# Mutating a nanobody against a cupin type-2 domain-containing protein

Target, a cupin type-2 domain-containing protein: MRDFPEFMKSSLNRISSKEQNTKDIEGYFYNGADGSQMAFWTCHSDRISKKHTHEFVEYMVCVSGQYTVIMNDKEYVLNPGDEILIPKGTEQWGKCIAGTRTIHAFGGKRIHGESES

Starting nanobody, numbered sequentially rather than by an antibody scheme: QVQLVESGGGVVQPGRSLRLSCAASGFTLSTANSGWYRQAPGKQRELVARILPYGGTTNYADSVKGRFTISRDNSKNTMYLQMNSLKPEDTAVYYCAAIAFPPGRGLKLYWGQGTQVTVSS

The predicted pose of the binder on its target:
């Protein structure tokens, strides 16, 4: 998978730069009726995210490239097809190589729809 | 079948107001990321305003902030764009759009046919 599906690449779905922990990342999101969310990200360069914690569980799958999750003083390397569950309240951060694409399922609201300005 | 139908366009003088309507059928508008785009002659189509599903959070292009208001009436499955203090630069074809998941189909971006707004003296 080399790019987002066309229906995703819409400014209607775009995650604002204010809601991203990593520079030079492109993201799109969808909302579940139950308050869950799904997000799709591409890292356009080698990047490291800021440390963060969620009030909900996070499930993540790597679809291309390589994403490394750091939590509980351990590194978890995700190659394409690998997956990880990040428990609620876990301090985490990550690193990715250029071209890395991930899909995330959040058990709550990660993206609040903040304006770019 | 999914359908988005715009109405309310027209020719108005600068400083006046218009209200655009977008009636949706074939899916529930309140469950969709939806909004208004516009395309001026010779320009790329641009997002003007967005309204998110369920909670109704709104976002606006900088060029229309404070003048335009997007809203949704879930009981009528209809989205609106209130356009105040119109300027010649607002002249464009206005489109409503939504990312929807109708029964028996995958997620898709749907467009209305467009309605012309012309602001001139």
């Amino acid at each position: 998978m080399r790019d987002f599906p066309e229906f995703m690449k819409s400014s209607l779905n775009r995650i604002s730069s204010k809601e991203q922990n990593t520079k030079d990342i492109e993201g799109y999101f969808y909302n579940g009726a139950d308050g869950s969310q799904m997000a799709f990200w591409t890292c356009h360069s080698d990047r490291i995210s800021k440390k963060h914690t969620h009030e909900f569980v996070e499930y993540m799958v790597c679809v291309s490239g390589q994403y490394t999750v750091i939590m509980n003083d351990k590194e978890y390397v995700l190659n394409p097809g690998d997956e990880i569950l990040i428990p609620k309240g876990t301090e985490q951060w990550g690193k990715c190589i250029a071209g890395t694409r991930t899909i995330h399922a959040f058990g709550g609201k990660r993206i609040h729809g903040e304006s770019e300005s | 079948q999914v359908q988005l139908v715009e109405s309310g366009g027209g020719v108005v003088q600068p400083g006046r107001s218009l209200r655009l309507s977008c009636a949706a059928s074939g899916f529930t508008l309140s469950t969709a990321n939806s909004g208004w785009y516009r395309q001026a002659p010779g320009k790329q189509r641009e997002l003007v305003a967005r309204i998110l599903p369920y909670g109704g959070t709104t976002n606006y292009a900088d060029s229309v902030k404070g003048r335009f208001t997007i809203s949704r009436d879930n009981s009528k499955n209809t989205m609106y764009l209130q356009m105040n203090s119109l300027k010649p630069e607002d002249t464009a074809v206005y489109y409503c759009a939504a990312i929807a998941f109708p029964p028996g189909r995958g997620l898709k971006l749907y467009w209305g046919q467009g309605t012309q707004v012309t602001v001139s003296s």

All structures and changes in binding described here are predicted, not measured.

## Arg50Tyr and Tyr54Leu

Do Arg50Tyr and Tyr54Leu make the association less stable than in the starting design, the first reference?

Yes, it is predicted to be far less stable. In the reference's CDR2, Arg50 hydrogen-bonds to the backbone of target Leu12 and Arg14, while Tyr54 rests against target Gly32 and Ala33. The variant has no reliable placement, and either mutation could be responsible.

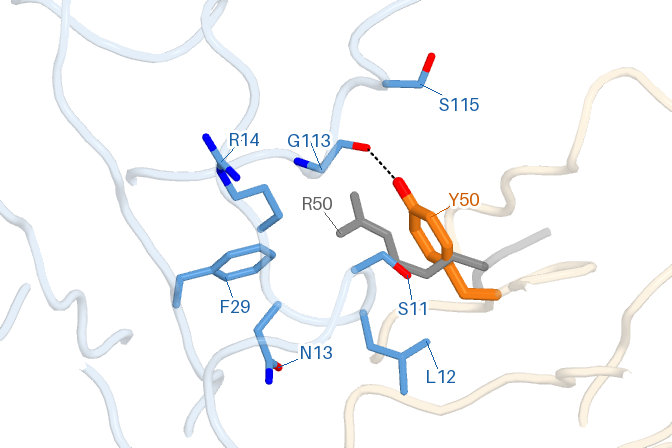
Arg50Tyr near target Leu12 and Arg14, with the old side chain gray, the new one orange and target residues blue. Dashes in these pictures mark polar contacts in a single prediction; some don't hold up in repeat predictions, and the text doesn't count them.

## Pro53Gly

How does the Pro53Gly variant bind compared with the reference?

It is predicted to bind more tightly and becomes the reference. In CDR2, proline's packing against target Asn31 gives way to a hydrogen bond from glycine's backbone, and binder Asn33 gains one to target Phe29's backbone. Glycine's flexibility may let the loop settle closer.

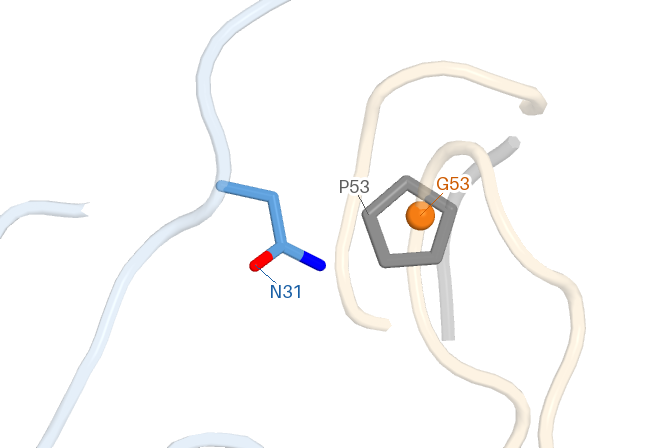
Pro53Gly beside target Asn31.

## Ser34Leu, Arg50Gly, Leu52Val and Leu109Gln

Do these mutations make the binder stick better?

No, predicted binding is much worse. Glycine cannot reproduce Arg50's side-chain hydrogen bonds, and the replaced leucines, 52 and 109, lie against target Phe29 and Phe7 respectively. No convincing complex emerges, and the individual effects cannot be separated.

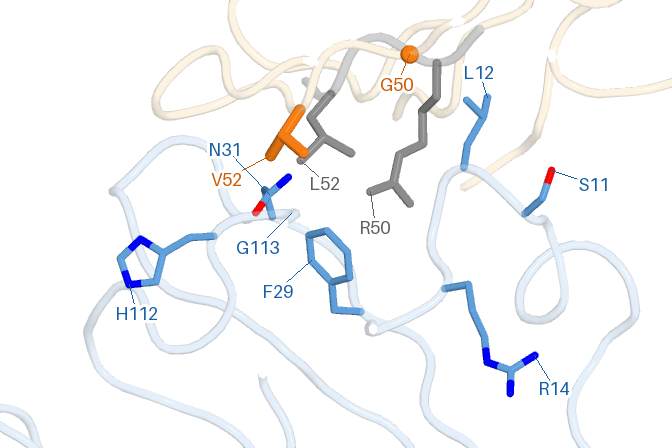
Leu52Val and Arg50Gly near target Leu12, Arg14 and Phe29.

## Arg50His

Which way does affinity move with Arg50His?

Predicted affinity falls sharply. Arg50 bonds to the backbone of target Ser11, Leu12 and Arg14, whereas the histidine variant finds no dependable fit. A short ring probably cannot match arginine's reach and multiple hydrogen-bond donors.

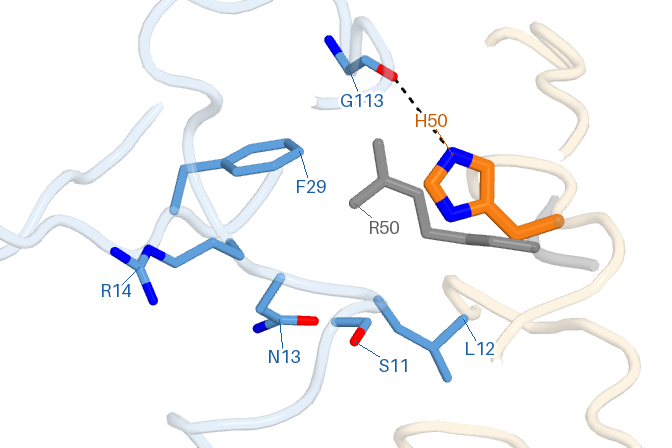
Arg50His near target Ser11, Leu12 and Arg14.

## Asn33Asp

Does Asn33Asp destabilize the association?

Yes, predicted stability drops greatly. Asn33, in CDR1, hydrogen-bonds to target Asn13 and the backbone of target Leu12 and Phe29. Aspartate keeps the shape but trades a donor for a negative charge, probably a poor match for backbone carbonyls, and no clear binding mode remains.

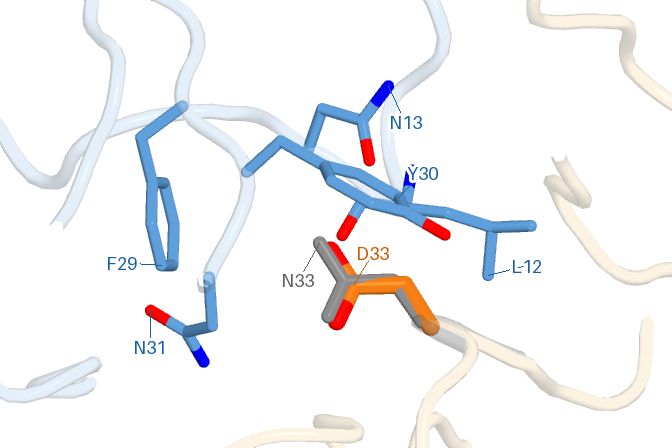
Asn33Asp overlaid on the reference pose, near target Leu12, Asn13 and Phe29.

## Asn33Gln, Tyr54Gly, Ile99Leu and Pro103Glu

How does this variant's binding compare with the reference's?

It is predicted to be far weaker, with no settled placement. Glutamine may overshoot Asn33's partners, glycine removes Tyr54's ring, and leucine reshapes a CDR3 side chain touching target Phe7, Leu12, Asn13 and Tyr30. Pro103 has no consistent contact to lose.

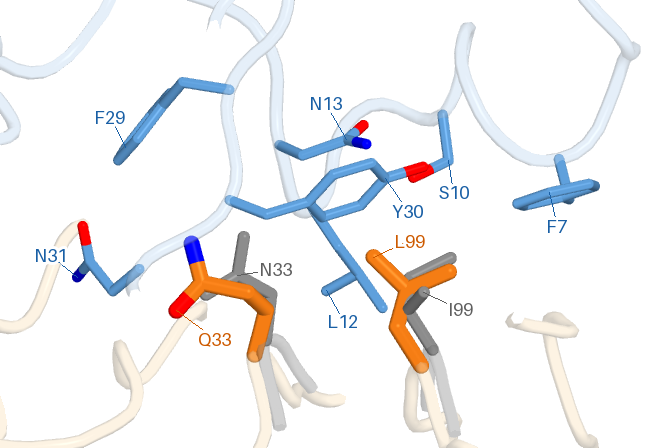
Ile99Leu and Asn33Gln near target Leu12, Asn13 and Tyr30.

## Ala97Tyr and Ile99Phe

Do Ala97Tyr and Ile99Phe improve the binder's hold?

No, predicted binding is much worse, and the variant cannot be placed reliably. In CDR3, Ala97 grazes target Leu12 and Ile99 packs against it. Two aromatic rings may overcrowd this spot.

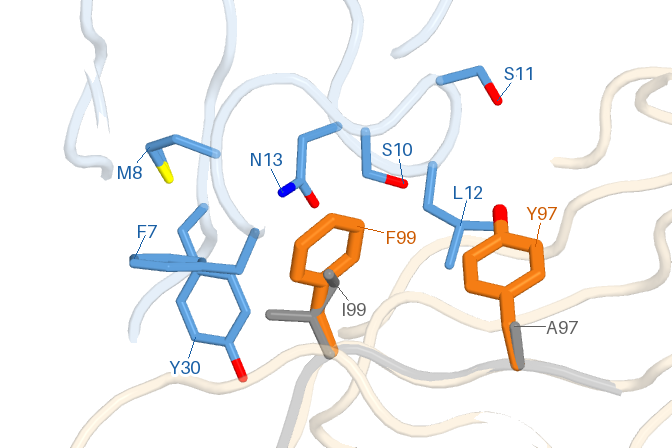
Ile99Phe and Ala97Tyr overlaid on the reference pose, near target Phe7 and Leu12.

## Ser34Ile, Arg50His, Gly53Asn and Tyr54Thr

In which direction do these mutations move affinity?

Steeply downward in the prediction, leaving no credible complex. Arg50His is damaging alone and may suffice to explain this. Binder Gly53 and Tyr54, both contacting target Asn31, are also replaced.

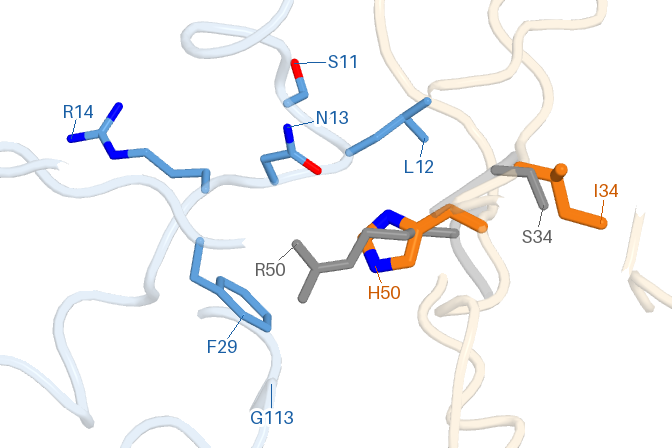
Arg50His and Ser34Ile near target Leu12 and Arg14.

## Gly55Ser and Thr57Asp

Do Gly55Ser and Thr57Asp make the association less stable?

No, it is predicted to be more stable, and both CDR2 mutations join the reference. Gly55 has no lasting contact, but Ser55 hydrogen-bonds to target Asn31. Thr57 only brushes target His112 and Gly113, whereas Asp57 forms a salt bridge with target Lys109. Either new polar pairing could supply the gain.

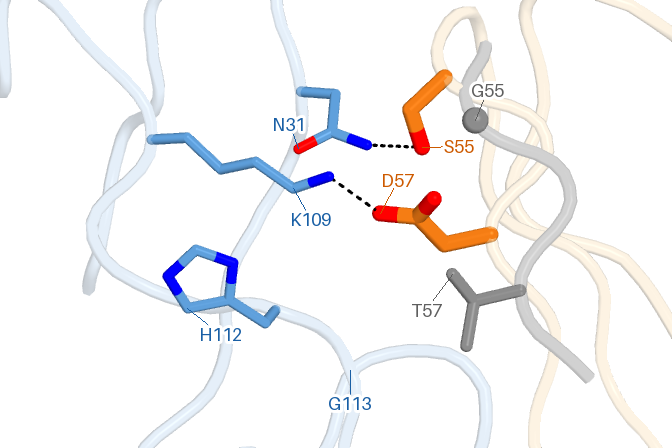
Thr57Asp and Gly55Ser near target Asn31 and Lys109.

## Tyr54Ile, Ile99Val, Gly106Pro and Leu109Asp

How tightly does this variant bind relative to the reference?

It is predicted to bind far more tightly and becomes the reference. Binder position 109 exchanges packing against target Phe7 for a hydrogen bond to target Ser10. The smaller Ile54 retains target Asn31 and Ala33, while Val99 keeps target Leu12 and swaps Phe7 for Asn13. Pro106 makes no steady contact but may stiffen CDR3.

Elsewhere, binder Asn33 bonds to target Asn31 instead of Phe29, and binder Tyr37 loses its hydrogen bonds to target Ser10 and Ser11. No single mutation can be credited.

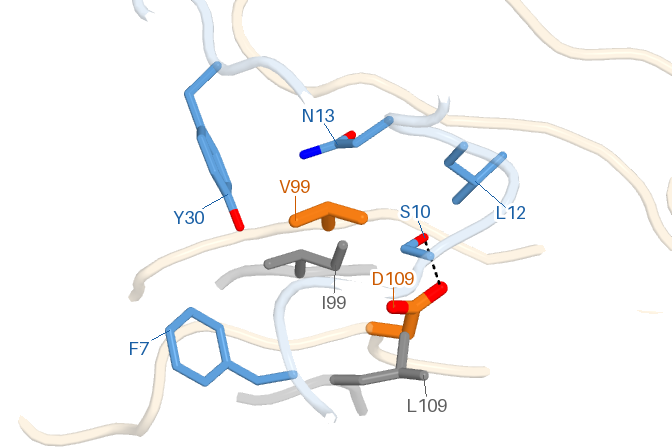
Ile99Val and Leu109Asp near target Phe7, Ser10 and Leu12.

## Ile54Ala, Asp57Thr, Val99Leu and Asp109Glu

Does the binder stick better with these mutations?

No, predicted binding is much worse. Ala54 loses target Asn31 and Ala33, Thr57 lacks aspartate's salt bridge and hydrogen bonds, and Leu99 loses target Leu12. Glu109 keeps the bond to target Ser10 and reaches Leu12, apparently without compensating.

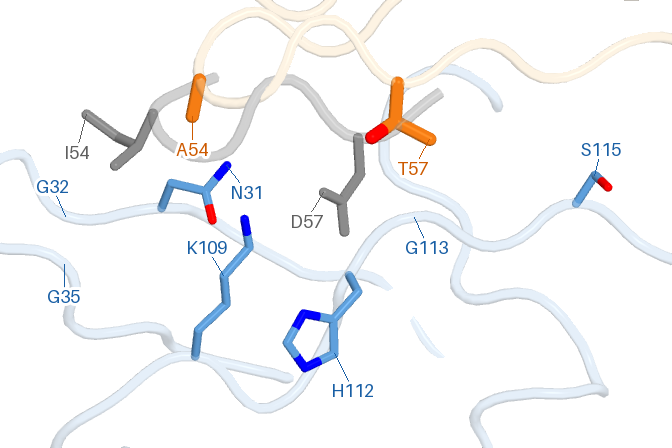
Asp57Thr and Ile54Ala near target Asn31, Lys109 and Gly113.

## Arg50Ser, Gly53Thr, Asp57Ser and Asp109Glu

Where does affinity go with these mutations?

Predicted affinity drops steeply, and no trustworthy placement is found. Serine is probably too short to replace Arg50's bonds to target Leu12, Arg14 and Ser16, and it lacks the charge that pairs Asp57 with target Lys109.

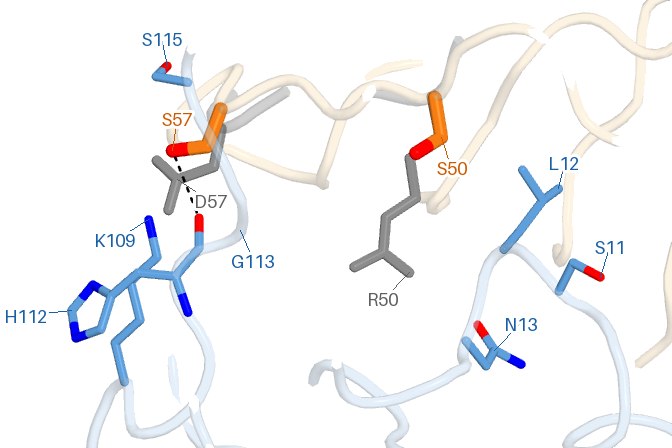
Asp57Ser and Arg50Ser near target Leu12 and Lys109.

## Asp57Thr and Val99Leu

Is the association less stable with Asp57Thr and Val99Leu?

Yes, far less stable in the prediction, with no well-defined complex. Threonine removes the charge facing target Lys109, and leucine may fit less neatly than valine against target Leu12 and Asn13. Their shares of the loss are unknown.

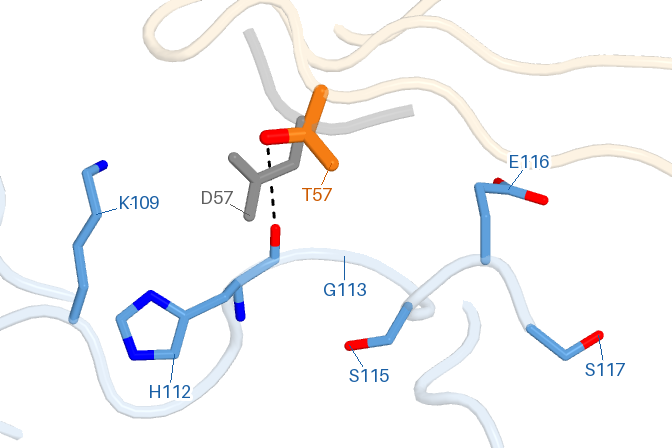
Asp57Thr near target Lys109, Gly113 and Ser117.

## Gly35Arg, Arg50Lys, Gly53Glu and Leu107Asp

How does this variant bind compared with the reference?

It is expected to bind far more weakly, and its position is unresolved. Arg35 may crowd target Leu12, while Lys50 keeps arginine's charge with fewer donors. Asp107 puts a charge where leucine meets the rings of target Phe7 and Tyr30.

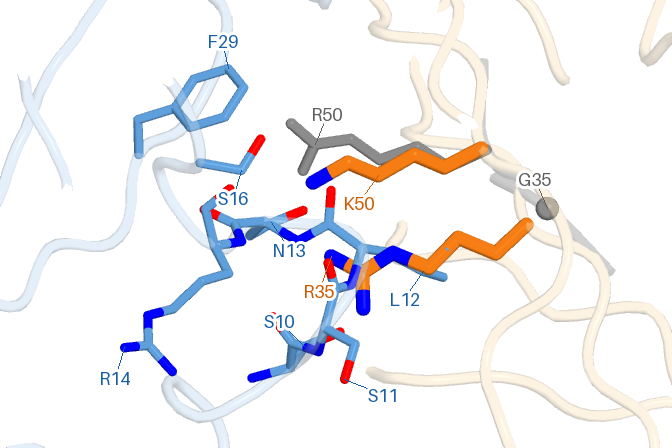
Arg50Lys and Gly35Arg overlaid on the reference pose, near target Leu12, Arg14 and Ser16.

## Ile54Arg and Asp57Tyr

Do Ile54Arg and Asp57Tyr help the binder stick?

No, modelled binding is much worse. Arg54 gives up packing against target Asn31 and Ala33 and merely skims target Gly35 and Lys109. Tyr57 lies along target His112, Gly113 and Glu114 but forfeits the salt bridge. A more positive CDR2 may suit target Lys109 poorly.

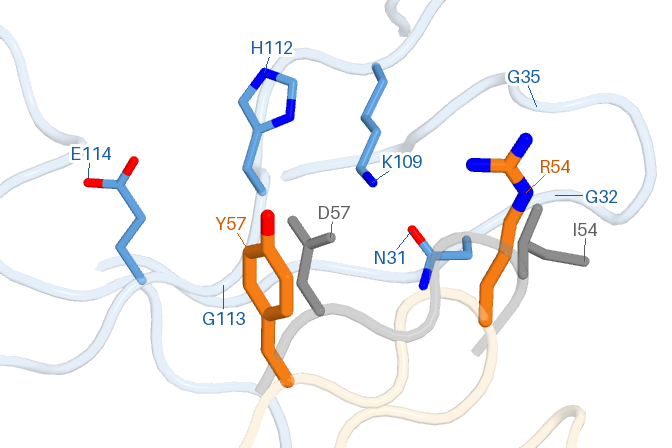
Asp57Tyr and Ile54Arg near target Lys109, His112 and Glu114.

## Thr58Gln, Asn59Asp, Val99Trp and Leu107Asp

Which way do these mutations shift affinity?

Far downward in the prediction, with no dependable binding mode. Tryptophan may be too bulky beside target Leu12, and Asp107 again replaces a hydrophobic contact. Asn59's hydrogen bond to target Ser16 could also suffer.

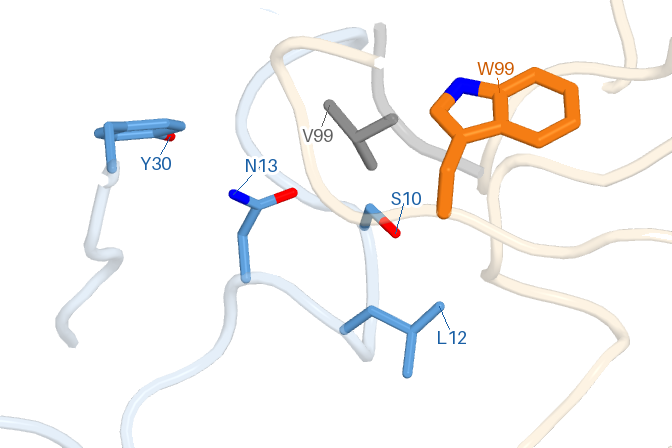
Val99Trp near target Leu12, Asn13 and Tyr30.

## Thr58Leu

Does Thr58Leu make the association less stable?

Yes, computed stability falls greatly. In CDR2, Thr58 pairs backbone to backbone with target Glu114 and Ser115, and leucine keeps only the Glu114 bond. Hydrogen bonds from Arg50 to target Ser16 and from Asp57 to target Ser117 also disappear. Beta-branched threonine may hold this stretch in a suitably extended shape.

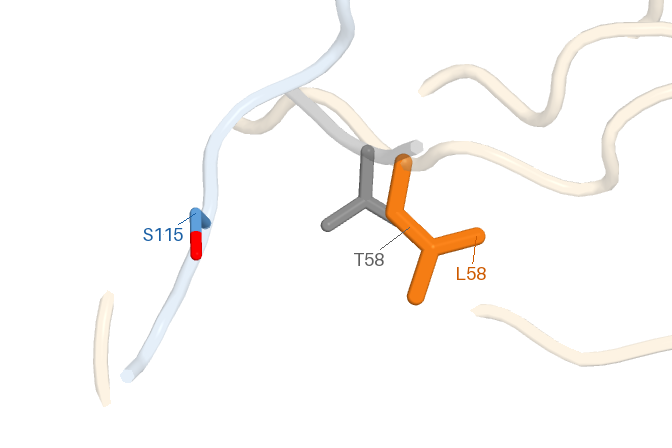
Thr58Leu beside target Ser115.

## Ile54Ala and Asp109Glu

How does binding with Ile54Ala and Asp109Glu compare with the reference?

It is predicted to be weaker. Ala54 loses its hold on target Asn31 and Ala33, probably outweighing the contact Glu109 adds with target Leu12. The loss is milder than when Asp57Thr and Val99Leu accompany this pair.

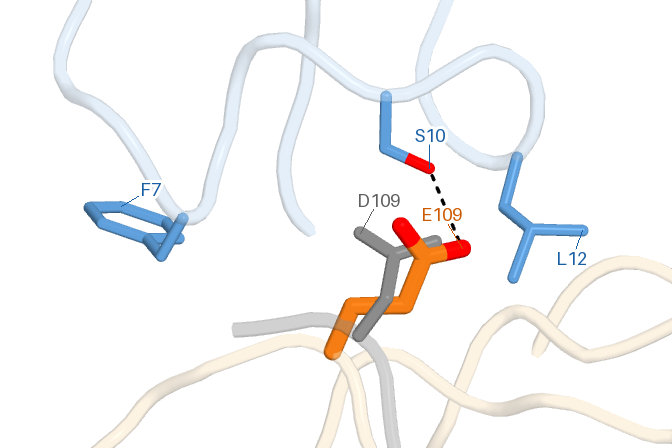
Asp109Glu near target Ser10 and Leu12.

## What the target wants from a binder

The best design carries Pro53Gly, Tyr54Ile, Gly55Ser, Thr57Asp, Ile99Val, Gly106Pro and Leu109Asp. It is predicted to bind far better than the start, through a confidently modelled interface.

Its sequence: QVQLVESGGGVVQPGRSLRLSCAASGFTLSTANSGWYRQAPGKQRELVARILGISGDTNYADSVKGRFTISRDNSKNTMYLQMNSLKPEDTAVYYCAAVAFPPGRPLKDYWGQGTQVTVSS

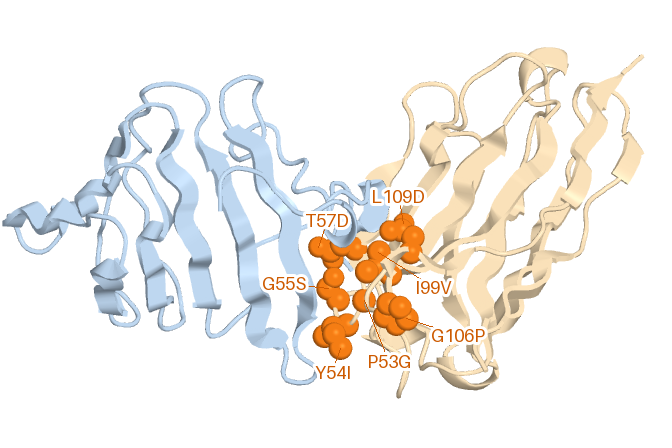
The final complex, with the target pale blue, the binder pale orange and side chains that differ from the start as orange spheres.

The predictions most clearly favor keeping three binder residues, each tested alone: Asn33 and Arg50, which donate hydrogen bonds around target Leu12, and Thr58, whose backbone pairs with the target's tail. They also favor glycine over proline at 53, beside target Asn31.

On the less direct evidence of combined mutations, they favor aspartate at binder position 57 facing target Lys109, serine at 55, and aspartate at 109 facing target Ser10. Moderately sized hydrophobic side chains suit the packing sites: Ile54 against target Asn31 and Ala33, Val99 against target Leu12, and Leu107 against target Phe7 and Tyr30.

They disfavor replacing Asn33 or Arg50, even with similar residues. Variants that add bulk at binder positions 97 or 99, put a charge at 107, trim 54 to alanine or remove the acid at 57 also fare poorly, though always alongside other mutations.